# A helical minibinder against endoribonuclease YbeY

The target, YbeY from Actinomycetota: MSIEVNNESVVEVDEAALQRLALYALDQLHVHPDAELSIVLVDEAAMEQLHVQWMDEPGPTDVLSFPMDELRPGTDDELTPAGLLGDVVLCPQVAQSQADTAGHSMLDELLLLTAHGILHLLGFDHAEPDEEREMFGLQREILLGFAAEERRRR

The starting binder, 67 residues long: EHYPFKEFSPETQAKLRVLLARMLQLLLRFGAAKRAGQSEGLKAELREVYRRMRAVRAQFRESKAAD

Predicted starting complex, target first:
């Protein structure tokens, strides 16, 4: 499994927890174990530049996903081919602000955003009600299952 | 396992920062390249950057294990 987590931000983050979540999520989504994923944490200025260039929207945002090979989730019978999923780019400062509002830790927010970003890389969206229900249902299942796995690991 | 960025040696951090800067440069151009139907070259460059980052991390781990 080729999941890289690189923290280019000034904020200290539990990078290993993000990597473990990503491994868990890709396994649950039946993605080939040799698929490549990059998770990058950046400060607000870098995120703003990416957000403007990718979405043509001002200001930093919490997460951006850059799909490369545009892979889709696999099934029990057939894994997603090995390939380049792409990048999930996170801004810890925005995540911290959102975590404060939500009443949970910054790490909890970053885990949520990482799962969200991975689902976007695999082609999920929430523009329509059926898509929203499917995507957020999977997101919740991944986060709950990961939390259970993390409790057993400790 | 995963080795946190801040725990690498200064030399390894410097190598990774060069690669991360290159990755971010490529991502900044990716949207326009994709809209123009010209993203395959950028994807190839990104894959090479990821490969090089993996190699830098692996070399550090090997040198640490040799101690």
């Amino acid at each position: 499994m080729s999941i890289e987590v690189n923290n280019e931000s000034v904020v200290e983050v539990d990078e290993a927890a993000l990597q473990r979540l990503a491994l868990y999520a890709l396994d649950q989504l039946h993605v080939h174990p040799d698929a490549e994923l990059s998770i990058v944490l950046v400060d607000e200025a870098a995120m703003e530049q990416l957000h403007v260039q990718w979405m043509d929207e001002p200001g930093p945002t919490d997460v951006l996903s850059f799909p490369m090979d545009e892979l889709r989730p696999g099934t029990d019978d057939e894994l997603t081919p090995a390939g380049l999923l792409g990048d999930v780019v996170l801004c810890p400062q925005v995540a911290q602000s959102q975590a404060d509002t939500a009443g949970h830790s910054m790490l909890d927010e970053l885990l949520l955003l990482t799962a969200h970003g991975i689902l976007h890389l695999l082609g999920f969206d929430h523009a329509e009600p059926d898509e929203e229900r499917e995507m957020f249902g999977l997101q919740r299942e991944i986060l709950l299952g990961f939390a259970a796995e993390e409790r057993r690991r400790r | 396992e995963h080795y946190p960025f801040k725990e690498f040696s200064p030399e390894t951090q410097a190598k990774l920062r060069v690669l991360l800067a290159r990755m971010l440069q490529l991502l900044l151009r990716f949207g326009a390249a994709k809209r123009a139907g010209q993203s395959e070259g950028l994807k190839a460059e990104l894959r090479e950057v990821y490969r090089r980052m993996r190699a830098v991390r692996a070399q550090f781990r090997e040198s640490k294990a040799a101690d």

The site ran across the target's strands onto neighboring helices and loops. Binder helix 1 laid mostly hydrophobic side chains against target V40, V42, L50, W54 and F66. Helix 2 faced the target's acidic E4, E36, D69 and D87, while the binder's N-terminal loop reached target E15. All structures here were modeled, so every effect on binding is a prediction, not a measurement.

Each mutant was built from the best design so far and compared with it. Mutations always refer to the binder.

## Helix 1 and the N-terminal loop

The L20→F + L24→F change seemed to help predicted binding. In helix 1, L20 had rested on target N6 and E8, and L24 on target V42. F20 reached target E8, V40 and V42, while F24 shifted to target A46, Q49 and L50. The larger rings plausibly covered more surface, though neither was tested alone. Both were carried forward.

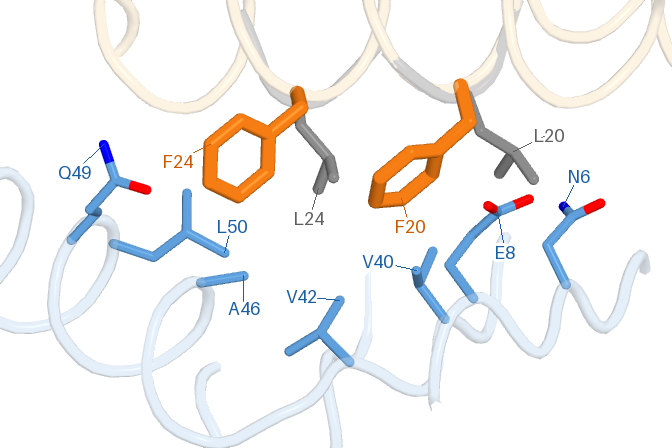
L20→F + L24→F near target E8, V40, V42 and L50, with old side chains in gray, new ones in orange and target residues in blue. Only one of the repeated predictions is pictured each time, with dashes for its possible hydrogen bonds; only those that persist from model to model count as bonds in the text.

With P4→S + M23→Q, modeled engagement improved over the best design so far. Loop position 4 only grazed target E15 either way. M23 had packed against target V40, whereas Q23 hydrogen-bonded to target S38 and D87, so its amide may have suited these polar neighbors. F20 also traded target V40 and V42 for N6. The pair was kept, with the credit unresolved.

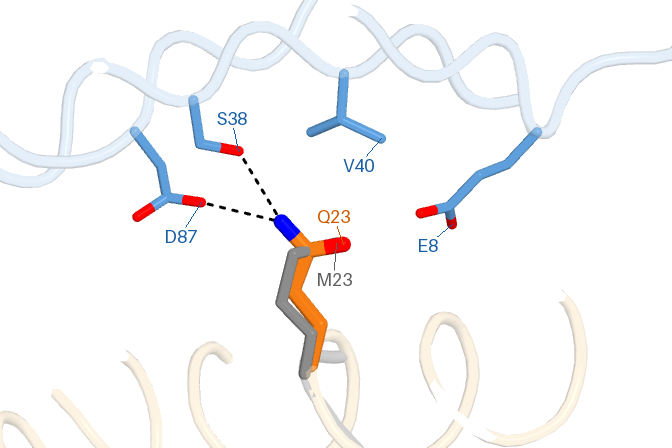
M23→Q beside target S38, V40 and D87.

## Helix 2 against the target's strands

After R57→K + F60→R, predicted affinity was about the same. Like the arginine, K57 formed a salt bridge with target E4 and a hydrogen bond to N6, and it also reached the backbone of target V5. Position 60 made no lasting contact with either side chain. The pair was not adopted.

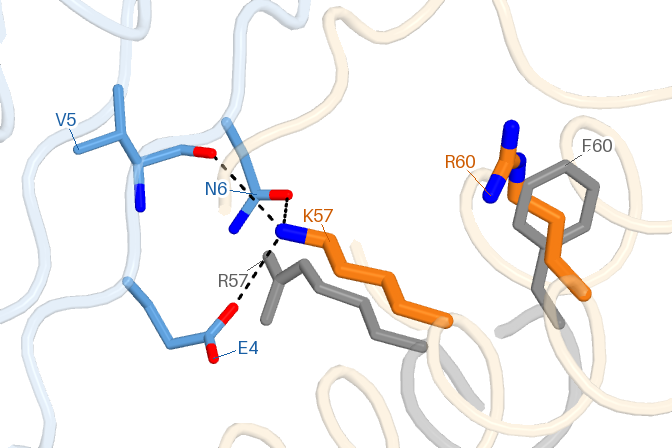
R57→K + F60→R, shown with target E4, V5 and N6.

The Y50→T + R57→T change appeared to hurt modeled binding badly. Binder Y50 had lain on target S38 and L84 and hydrogen-bonded to D87, but threonine only brushed target E36 and S38. T57 hydrogen-bonded to target E4, giving up the salt bridge and the link to N6. Both threonines were probably too short to replace what was removed.

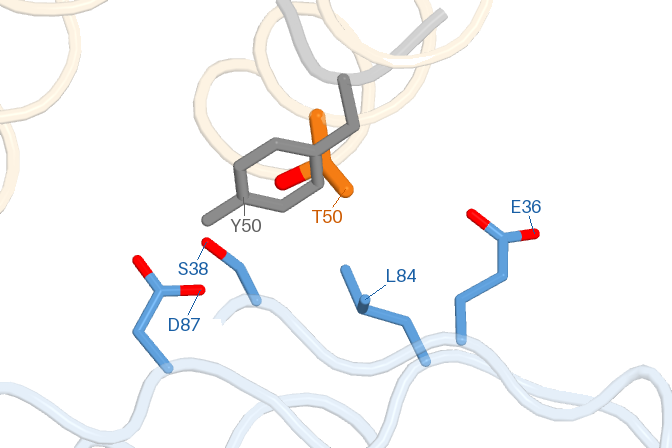
Y50→T with target E36, S38, L84 and D87.

## The packing faces of both helices

For F20→K + F24→E, computed engagement fell far below that of the best design so far. K20 still lay against target N6 and E8, but E24 scarcely met target A46, Q49 and L50, where the ring had packed. The binder's N-terminal loop also lost contacts with target V5 and E15. Lost packing may have contributed, but the two new charges could not be judged separately.

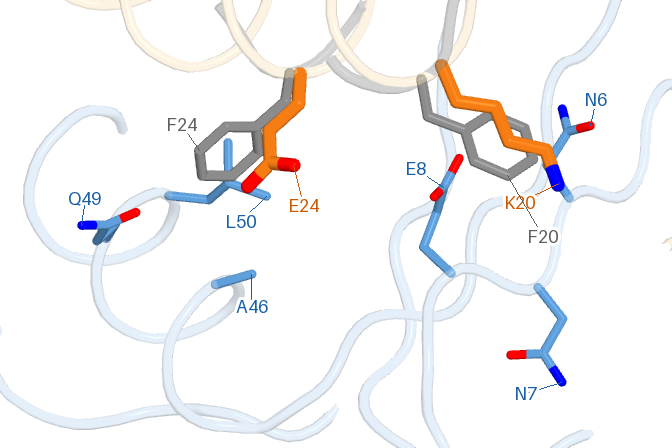
F20→K + F24→E near target N6, E8, A46, Q49 and L50.

After Q23→I + L28→W, expected affinity was much lower. Isoleucine could not make the hydrogen bonds of Q23 to target S38 and D87. Further along helix 1, W28 kept the leucine's contacts with target Q49 and Q53 but lost L50. Either the branched isoleucine or the bulky tryptophan may have fitted poorly.

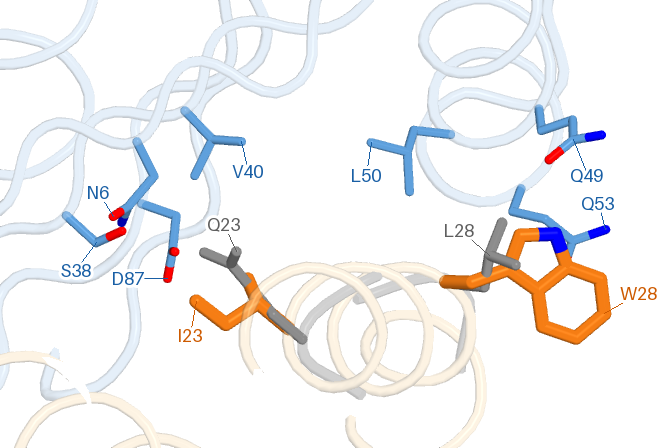
Q23→I + L28→W with target S38, D87, Q49, L50 and Q53.

The G31→A + Y50→L change seemed to hurt in the model. In helix 1, glycine had hardly reached target W54, while alanine packed on target Q53 and W54. Leucine at binder position 50 met target E4 and S38 but lost L84 and the hydrogen bond to D87. That loss probably outweighed any gain from the added methyl group.

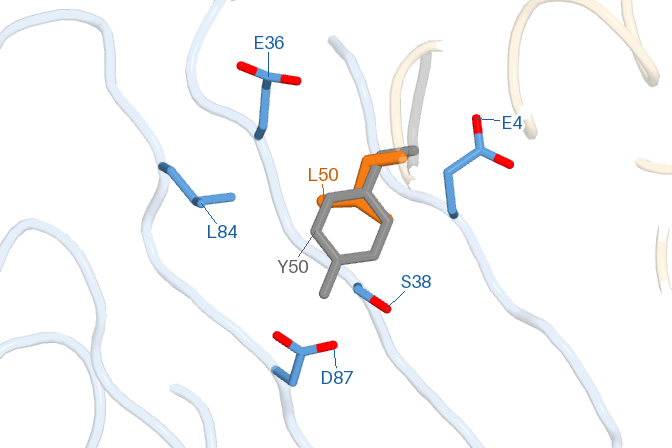
Y50→L among target E4, S38, L84 and D87.

With F20→V + F24→L, predicted engagement was comparable to that of the best design so far. V20 retained contact with target N6 and E8, and L24 moved from the target helix around L50 to V40 and V42. Smaller hydrophobic residues could apparently find adequate packing here. The phenylalanines stayed.

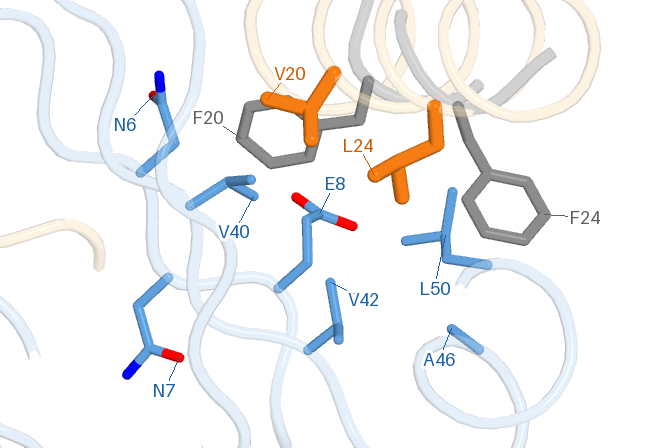
F20→V + F24→L near target N6, E8, V40, V42 and L50.

After Y50→P, predicted affinity dropped sharply. Proline touched only target S38, losing L84 and D87, and contacts loosened as far away as the binder's N-terminal loop. This single mutation showed that the position mattered. However, proline also lacks the backbone NH that a helix needs, so some of the cost may have been structural.

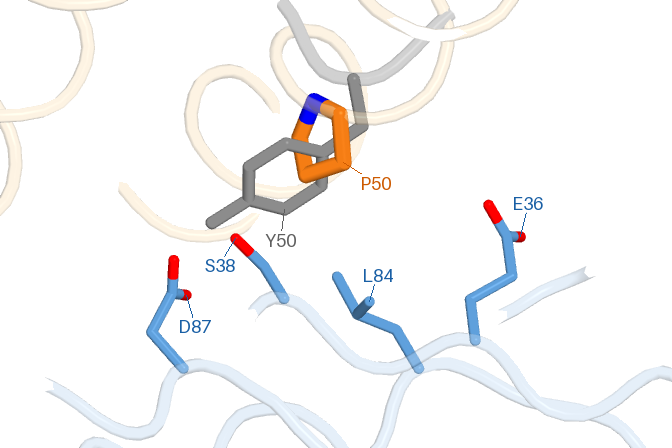
Y50→P facing target S38, L84 and D87.

The F24→N + Y50→E change looked very damaging to modeled binding. N24 made only a glancing contact with target L50 in place of the ring's packing. E50 lost the tyrosine's contacts and put a negative charge beside target D87. Repulsion was a likely contributor, though it was not isolated.

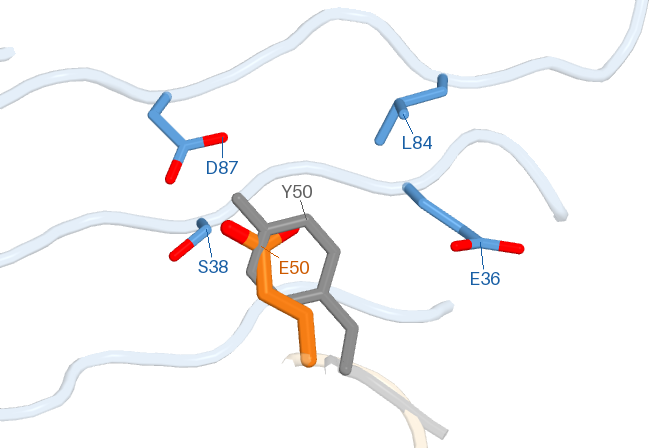
Y50→E with target E36, S38, L84 and D87.

## The charged residues of helix 2

With R57→K alone, computed engagement improved on the best design so far. Lysine preserved the salt bridge to target E4 and the hydrogen bond to N6, and added a bond to the V5 backbone. Its compact charged tip may have fitted this strand better than arginine's broad one. F60→R may have masked the benefit earlier, though no contact at position 60 showed how. K57 was carried forward.

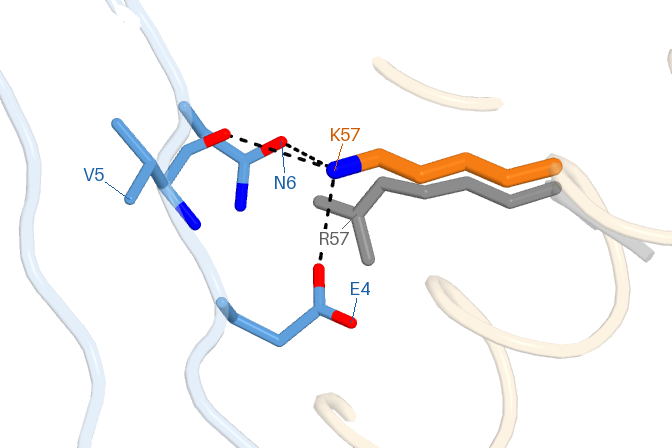
R57→K against target E4, V5 and N6.

After K43→E + F60→R, predicted affinity was lower. K43 had packed on target M68, hydrogen-bonded to its backbone and paired with D69. Glutamate kept only the packing and brought a like charge close to target D69. Repulsion was a reasonable explanation, but R60, again without a lasting contact, may have shared the blame.

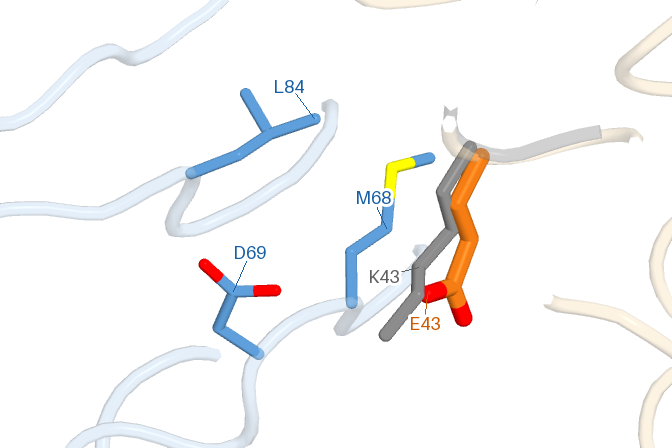
K43→E beside target M68, D69 and L84.

## The middle of helix 1

The L27→Q change seemed to weaken predicted binding greatly. Leucine had packed against target F66 and D87. Glutamine still touched F66 and hydrogen-bonded to D87, but binder Q23 lost its own bond to that aspartate. The new amide thus appeared to displace an existing partner while placing a polar group against an aromatic surface.

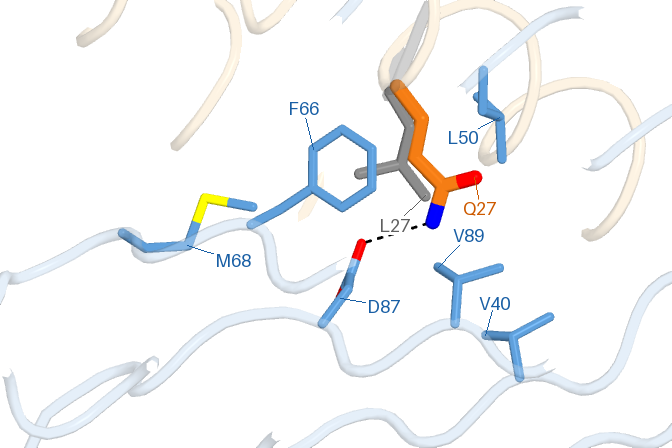
L27→Q near target F66, M68 and D87.

For Q23→F + L27→M, modeled engagement was greatly reduced relative to the best design so far. F23 packed on target V40 and D87 instead of hydrogen-bonding to S38 and D87. M27 kept the leucine's partners and added target M68. The extra packing did not compensate, perhaps because a large nonpolar ring now lay against the aspartate.

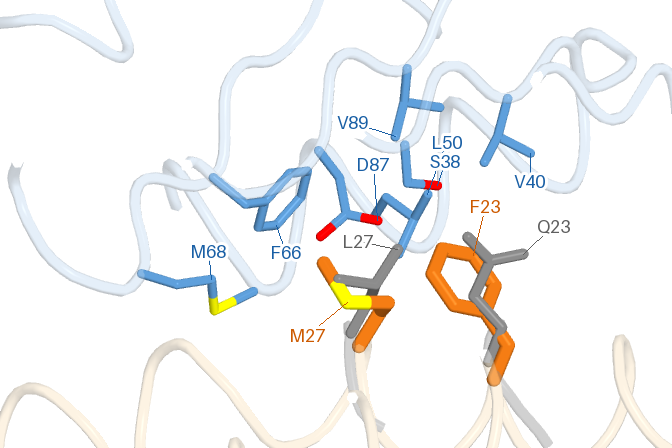
Q23→F + L27→M with target S38, V40, F66, M68 and D87.

After Q23→L + F24→D, expected affinity was about unchanged. L23 exchanged the glutamine's hydrogen bonds for packing on target V40. D24 lost the ring's contacts and sat near target E8, a like charge. New contacts from binder F20 to target N7 and binder M53 to target N6 did not clearly explain this tolerance. Neither Q23 nor F24 appeared indispensable, but the mutant was not adopted.

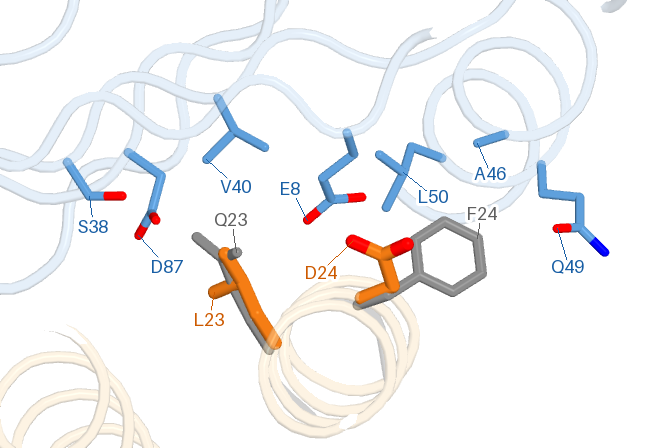
Q23→L + F24→D near target E8, S38, V40, L50 and D87.

## In and around the contact surface

The E40→A change seemed to do nothing to predicted binding. Neither side chain at this helix 2 position held a contact with the target, so removing the charge probably left the interface undisturbed. E40 stayed.

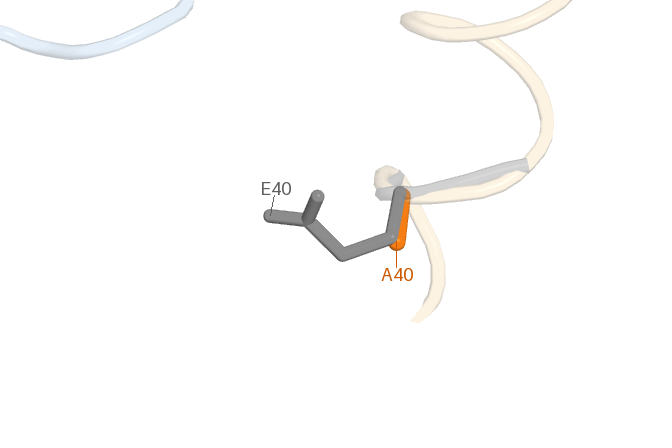
E40→A, with no target residue near enough to draw.

With F5→H + Q23→F, computed engagement was far weaker than for the best design so far. In the loop, F5 had made a backbone hydrogen bond to target E15. H5 bonded to target E8 instead, and binder H2 lost its hold on target V5 and E15. F23 again replaced hydrogen bonds with packing on target V40 and D87. The recurrence cast suspicion on F23, although the disturbed loop could also have been responsible.

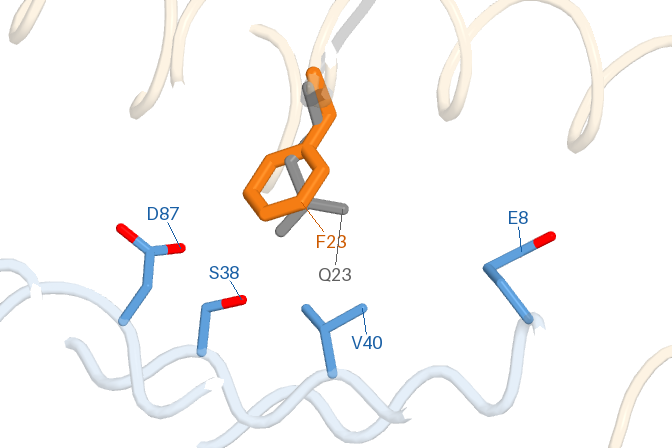
Q23→F among target S38, V40 and D87.

After Y3→V + K43→I, predicted affinity was essentially the same. Loop position 3 only skimmed target E15 in either form. I43 kept the packing on target M68 without the lysine's backbone hydrogen bond or its salt bridge to D69. A positive charge therefore seemed optional here, suggesting that the earlier glutamate mutant had suffered from more than a missing salt bridge. Neither mutation was kept.

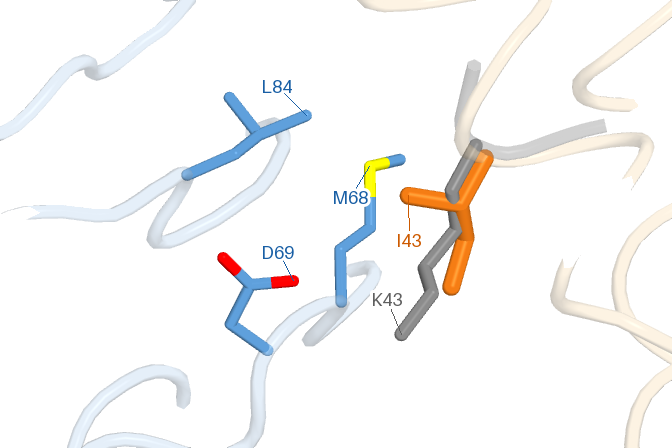
K43→I beside target M68, D69 and L84.

The L28→A change appeared to make little difference to modeled binding. Alanine gave up most of the leucine's packing on target Q49, L50 and Q53, while binder F30 gained contact with target F66. Despite its visible contacts, L28 apparently contributed little that could not be made up. The leucine was retained.

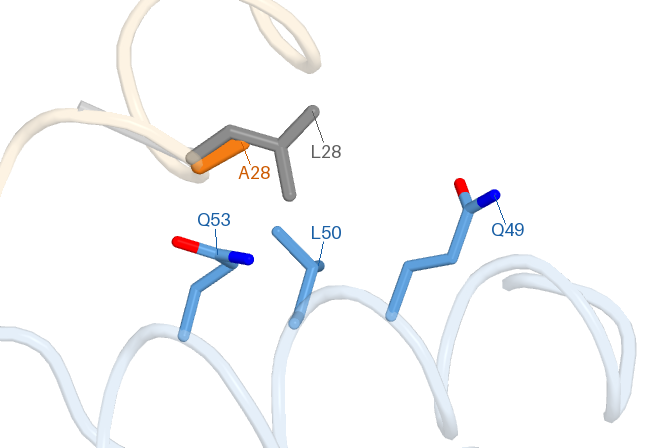
L28→A facing target Q49, L50 and Q53.

## The interface as a whole

The best design overall carried P4→S + L20→F + M23→Q + L24→F + R57→K. It was predicted to bind far better than the starting binder, with a confidently modeled interface.

Its sequence: EHYSFKEFSPETQAKLRVLFARQFQLLLRFGAAKRAGQSEGLKAELREVYRRMRAVKAQFRESKAAD

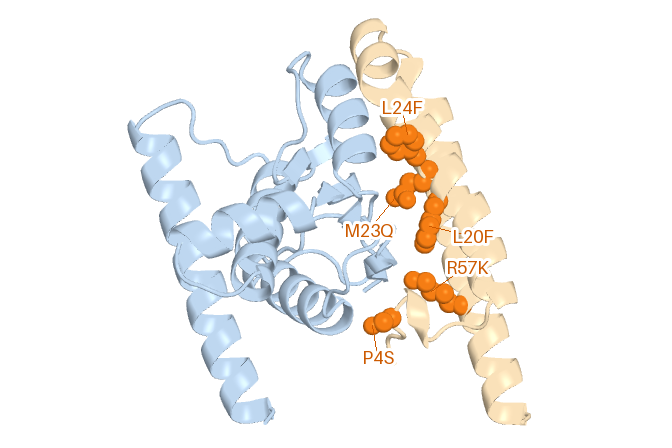
The final complex, with the target in pale blue, the binder in pale orange and side chains that differ from the start as orange spheres.

The predictions favored a binder built around target D87 and its neighbors. At binder position 50 they favored tyrosine, whose ring covered target S38 and L84 while it hydrogen-bonded to D87. Every mutant lacking it fared worse. At 27 they favored hydrophobic leucine against target F66, and at 57 lysine, pairing with target E4 and bonding to V5 and N6.

Glutamine at binder position 23 suited target S38 and D87, though leucine was tolerated in one pairing. Phenylalanines at 20 and 24 were favored, but smaller hydrophobic residues did about as well together. Position 28 accepted alanine, 43 accepted isoleucine, and 40 seemed indifferent to losing its charge. Binder R47 and R54 paired with the target's acidic residues, but their importance went untested.

The clearest things to avoid, by these predictions, were proline at binder position 50 and glutamine at 27. Paired mutations also argued, less firmly, against phenylalanine at 23, lysine at 20 together with glutamate at 24, and acidic residues at 43 or 50, where they faced target D69 and D87.